Reading a minibinder's interface with DOG1-like 4

The target is protein DOG1-like 4 from Typha, or possibly one domain of it. Its binding site is largely helical, mixing hydrophobic side chains with charged ones. The binder has 79 residues in four helices.

Target sequence: MTPTNKDSFHEFLRIWLYQLENILTQLQDSPRGPSGEISRDMDHHDVFFLAKSDLARRDPALALSLPWLSPLSRAALWMGGWRPAAVYRIVLLASTGLSAVQAAAMEAMREATRAEEAAVEREIARVQNGMVGLVMKGREKAAERRIFAGMERVAVAADEVRREAIGRVMQILSPGQGVEFLVQLGMMELGLYGLGHECVV

Starting binder: MTKEEYAEVVLFLLKDGDDEIDKNIRFNALLAAFEAFADGEIDSEDALDEADRIAKKMYPEVKELLESGDIEKIIEEFD

Every structure and outcome here is a model prediction, and experiments might say otherwise. Each candidate makes substitutions in the incumbent, the best binder so far, and is compared with it.

Q: After T2K and F12D, how well does the binder bind?

A: Probably less well, so the starting design stays. K2, in the opening loop, only grazes target E21 and T25. On helix 1, F12 rests against target R89 and I90, whereas D12 gives up that packing for a salt bridge with R89. Binder Y6 also loses hydrogen bonds to target S70 and S73.

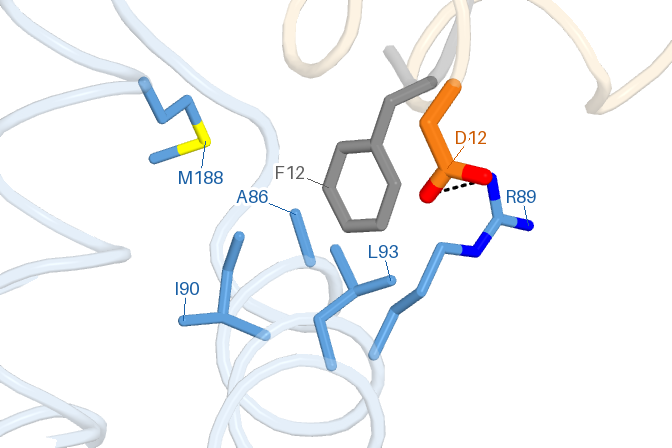
F12D near target R89 and I90, with the old side chain gray, the new one orange and target residues blue. These views use one predicted model apiece and draw its polar contacts as dashes; the discussion ignores those that don't recur across predictions.

Q: Do E20P and M58A make the binder stick better?

A: No, predicted binding is worse. Loop residue E20 forms a salt bridge with target R83, which uncharged proline cannot replace. On helix 3, alanine gives up M58's faint contact with target P71 and R74. Either loss could matter.

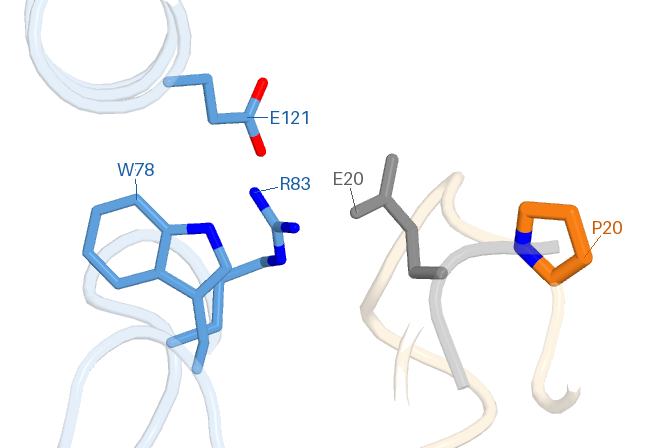
E20P beside target W78, R83 and E121.

Q: Claim: F12D with G17Q beats the incumbent. Agree or disagree?

A: Agree, it is predicted to bind better, and both substitutions carry forward. D12 again pairs with target R89 and now touches L93. Further along helix 1, glutamine brushes target A76 and R83, where glycine makes no lasting contact. Glutamine also favors helices more than glycine does, which may help. Since F12D has also appeared in a losing pair, its companion seems to matter.

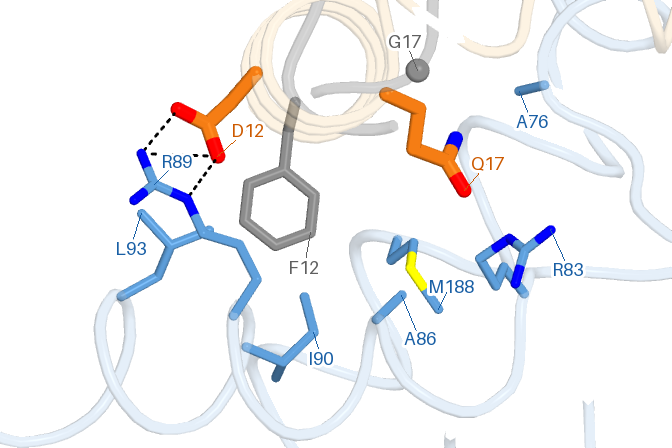
F12D and G17Q with target A76, R83, R89 and L93.

Q: How does binding look after Q17N and I25M?

A: Probably much weaker. The shorter asparagine no longer reaches target A76 and R83, while position 25 on helix 2 keeps its contact with target A75. Binder M1 and K3 also lose packing. Asparagine's poorer fit in helices may contribute, but the substitutions are not separated.

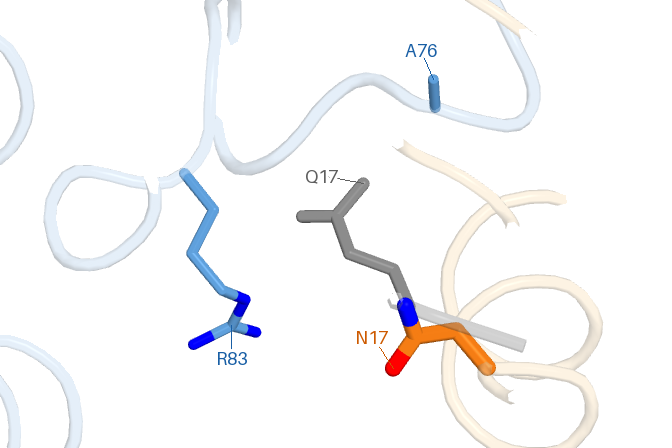
Q17N near target A76 and R83.

Q: Do F34L and A38G strengthen binding?

A: No, the model makes it far worse. On helix 2, F34 nestles among target M131, L134, I147, F148 and M151, and leucine keeps only M131. Glycine loses A38's packing against target F148 and its backbone hydrogen bond to R139. Shrinking both probably leaves this hydrophobic patch underfilled.

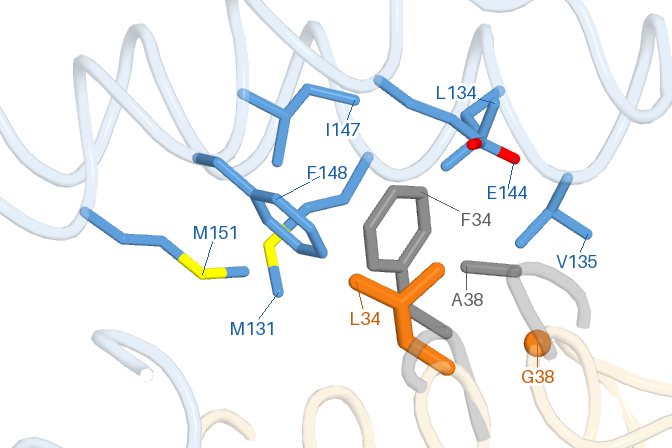
F34L and A38G with target M131, I147, F148 and M151.

Q: Claim: N28H with A38L is the better binder. Agree?

A: Agree, predicted binding improves, and this becomes the incumbent. On helix 2, N28 only skims the target, whereas histidine lies against S65, R74 and L77 and hydrogen bonds to the R74 backbone. L38 keeps alanine's contacts and adds packing against target R139 and E144. Both larger side chains plausibly fill spare room.

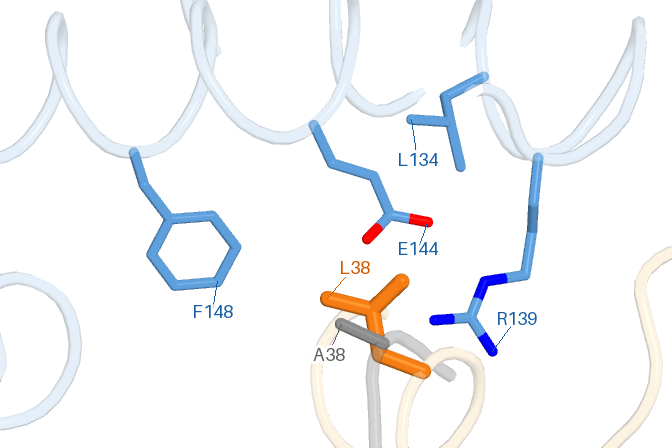
A38L among target R139, E144 and F148.

Q: What happens to binding with N24Q and L31F?

A: Probably little, so the incumbent stays. On helix 2, F31 extends leucine's contact with target A61 to L64, S65, M131 and M151. Q24 gains packing on target L77 but loses asparagine's hydrogen bond to the A75 backbone. Gains and losses may cancel.

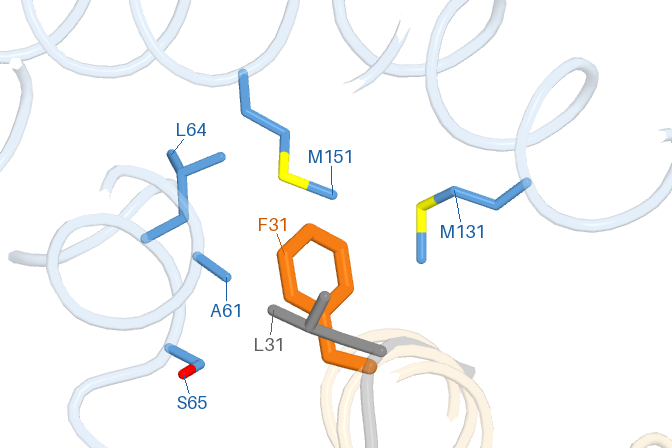
L31F among target A61, L64, M131 and M151.

Q: Do E20S and K23R help the binder hold on?

A: No, binding is predicted to weaken. On helix 2, arginine preserves K23's salt bridge with target E121 and its proximity to the like-charged R83. Serine replaces E20's salt bridge to target R83 with a hydrogen bond. Losing a negative charge between these positive groups is a plausible cost.

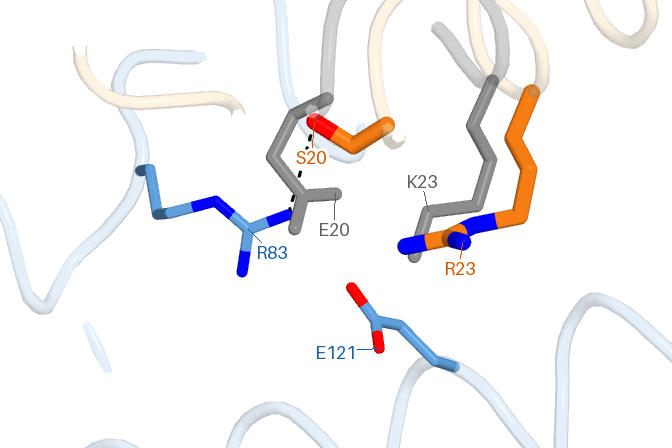
E20S and K23R beside target R83 and E121.

Q: Claim: L38N with E61L improves on the incumbent. Agree?

A: Disagree, it is predicted to bind far worse. Asparagine adds a hydrogen bond to target R139 and still touches F148, but loses leucine's packing on R139 and E144. Position 61 on helix 3 only grazes target P71 either way. The new hydrogen bond may be poor payment for lost nonpolar bulk.

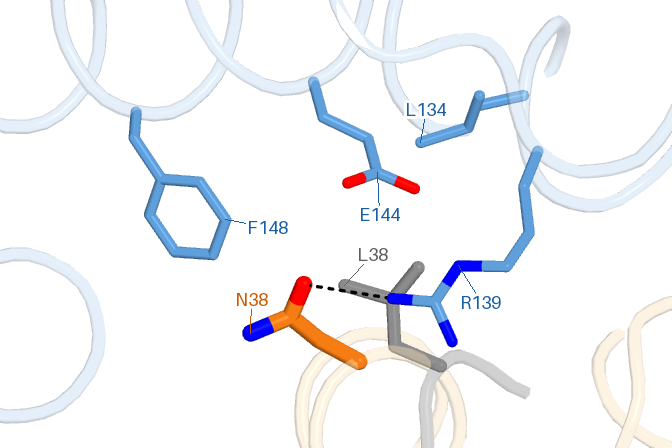
L38N near target R139, E144 and F148.

Q: After F27Y and L38Q, where does binding stand?

A: Probably lower. On helix 2, tyrosine keeps F27's contacts with target M79 and I124 but loses L64 and Q128. Q38 retains only target F148, giving up even the backbone hydrogen bond to R139. Both substitutions add polarity where nonpolar packing seems preferable.

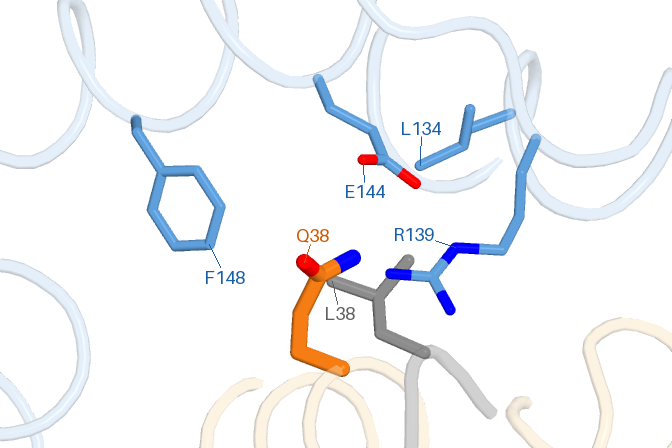
L38Q with target R139, E144 and F148.

Q: Do V9I and K23Q tighten binding?

A: No, the prediction is worse. On helix 1, isoleucine meets target M187 and M188 just as valine does. Neutral Q23 escapes the repulsion from target R83 but forfeits the salt bridge to E121. Binder D12's bridge to target R89 also disappears.

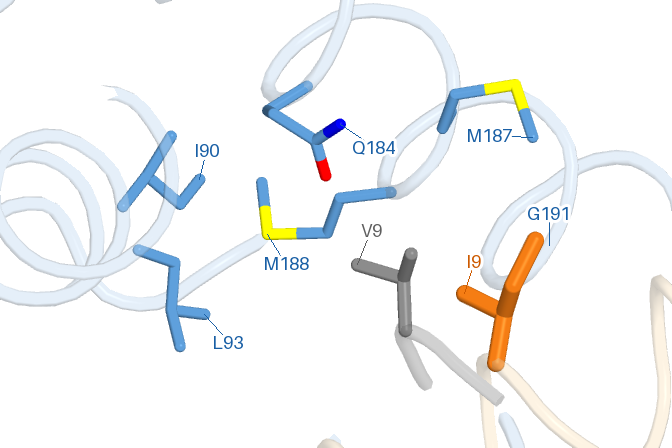
V9I beside target M187 and M188.

Q: Claim: V9I with D79E binds better than the incumbent. Agree?

A: Disagree, the two are predicted to be about equal, and neither substitution is kept. I9 has valine's partners, and the binder's last residue brushes target G196 as either acid. V9I thus looks tolerated, which points to K23Q as the likelier cost in the previous candidate.

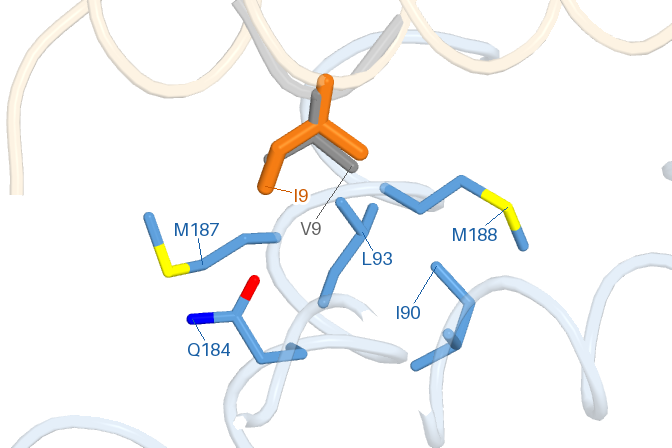
V9I with target Q184, M187 and M188.

Q: How well does the binder do with Q17D and S44W?

A: Probably far less well. D17 loses glutamine's light contacts with target A76, R83 and A86, and binder D12 and D16 lose hold of target R89. On helix 3, tryptophan touches only target V135, as serine does. Both shorter replacements for Q17 accompany large predicted losses, though neither is tested alone.

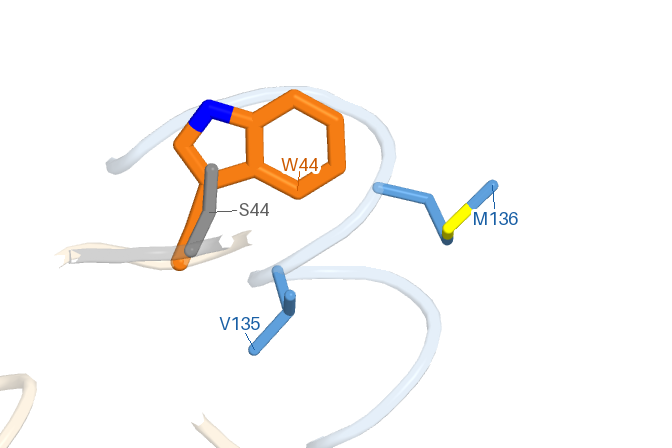
S44W near target V135 and M136.

Q: Do M1F and F27L give a stronger binder?

A: No, predicted binding stays roughly level, and the incumbent remains. At the start of the chain, F1 adds target V183 and M187 to methionine's L24 and Q28. L27 loses target L64 but keeps M79, I124 and Q128, so a ring may not be essential there.

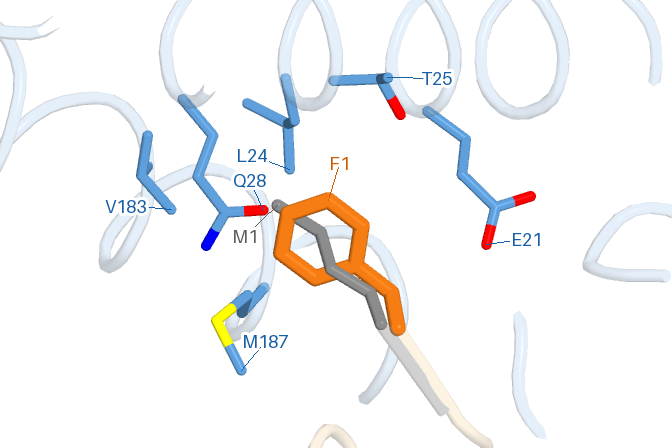
M1F among target L24, Q28, V183 and M187.

Q: Claim: F37Y with M58E outdoes the incumbent. Agree?

A: Agree, modelled binding improves, and both carry forward. On helix 2, tyrosine keeps F37's contacts with target L134, V135 and R139. E58 exchanges methionine's packing on target P71 and R74 for a salt bridge with R74, and binder L31 and F34 gain contact with target M151. The charge pair is an appealing explanation, but it is not isolated.

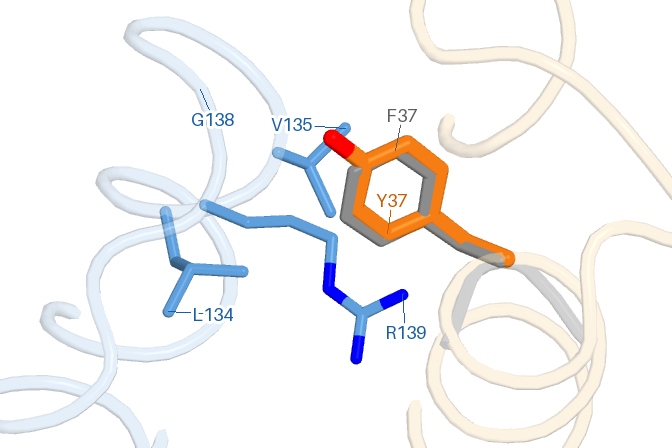
F37Y beside target L134, V135 and R139.

Q: After E35L and L48F, how well does it bind?

A: Probably about as well, so the incumbent stays. On helix 2, L35 adds target F148 to glutamate's contact with A61. On helix 3, F48 spreads beyond leucine's partner, target V132, to V135 and M136, while binder A47 loses V135. The contacts do not explain why the extra packing brings no gain.

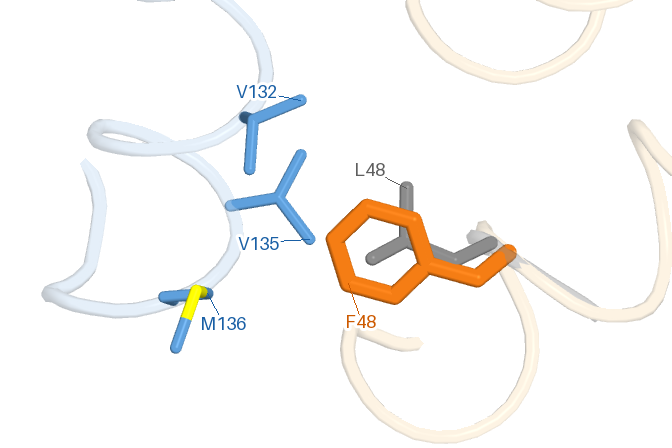
L48F with target V132, V135 and M136.

Q: Do E20N and A47V improve binding?

A: No, it is predicted to become far worse. E20 now forms salt bridges with target R83 and R114, whereas asparagine only touches and hydrogen bonds to R83. Position 47 on helix 3 meets target V135 either way. Every candidate that removes E20's charge loses ground, suggesting it matters, though each carries another substitution.

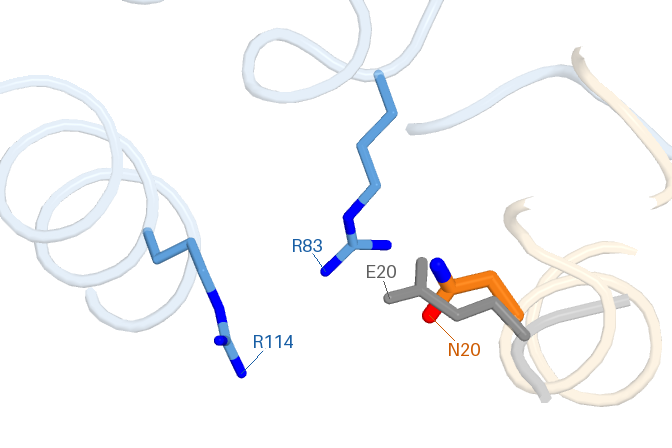
E20N near target R83 and R114.

The best design overall carries F12D, G17Q, N28H, F37Y, A38L and M58E. It is predicted to bind far better than the start, and the model is confident of its interface.

Final binder: MTKEEYAEVVLDLLKDQDDEIDKNIRFHALLAAFEAYLDGEIDSEDALDEADRIAKKEYPEVKELLESGDIEKIIEEFD

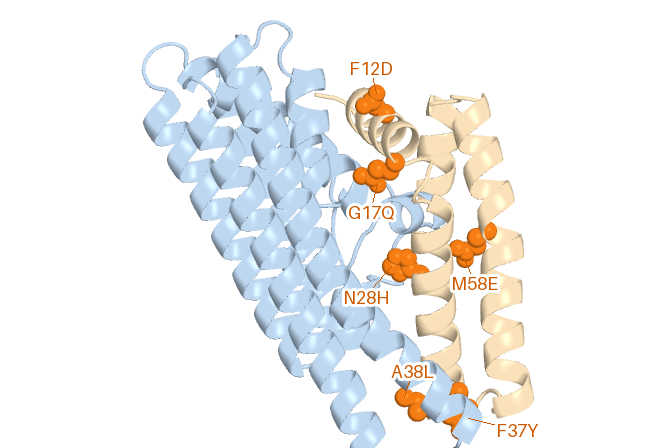
The final complex, with the target pale blue, the binder pale orange and side chains that differ from the start as orange spheres.

What does this target want? With the caution that substitutions come in pairs, the predictions favor a hydrophobic face on helix 2: a large ring at binder position 34 against target M131, I147, F148 and M151, leucine at 38 by target R139 and F148, and phenylalanine or leucine at 27. Binder H28, Y37 and Q17 also belong to the favored combination, while V9, L13 and L14 supply nonpolar packing from helix 1.

Around that packing, the predictions favor complementary charges: binder D12 with target R89, E20 with target R83 and R114, K23 with target E121, and E58 with target R74. They argue against neutralizing binder positions 20 or 23, shortening 17, shrinking 34, or putting glycine or a polar amide at 38. Extra bulk at 1, 31 or 48 adds contacts without a clear predicted benefit.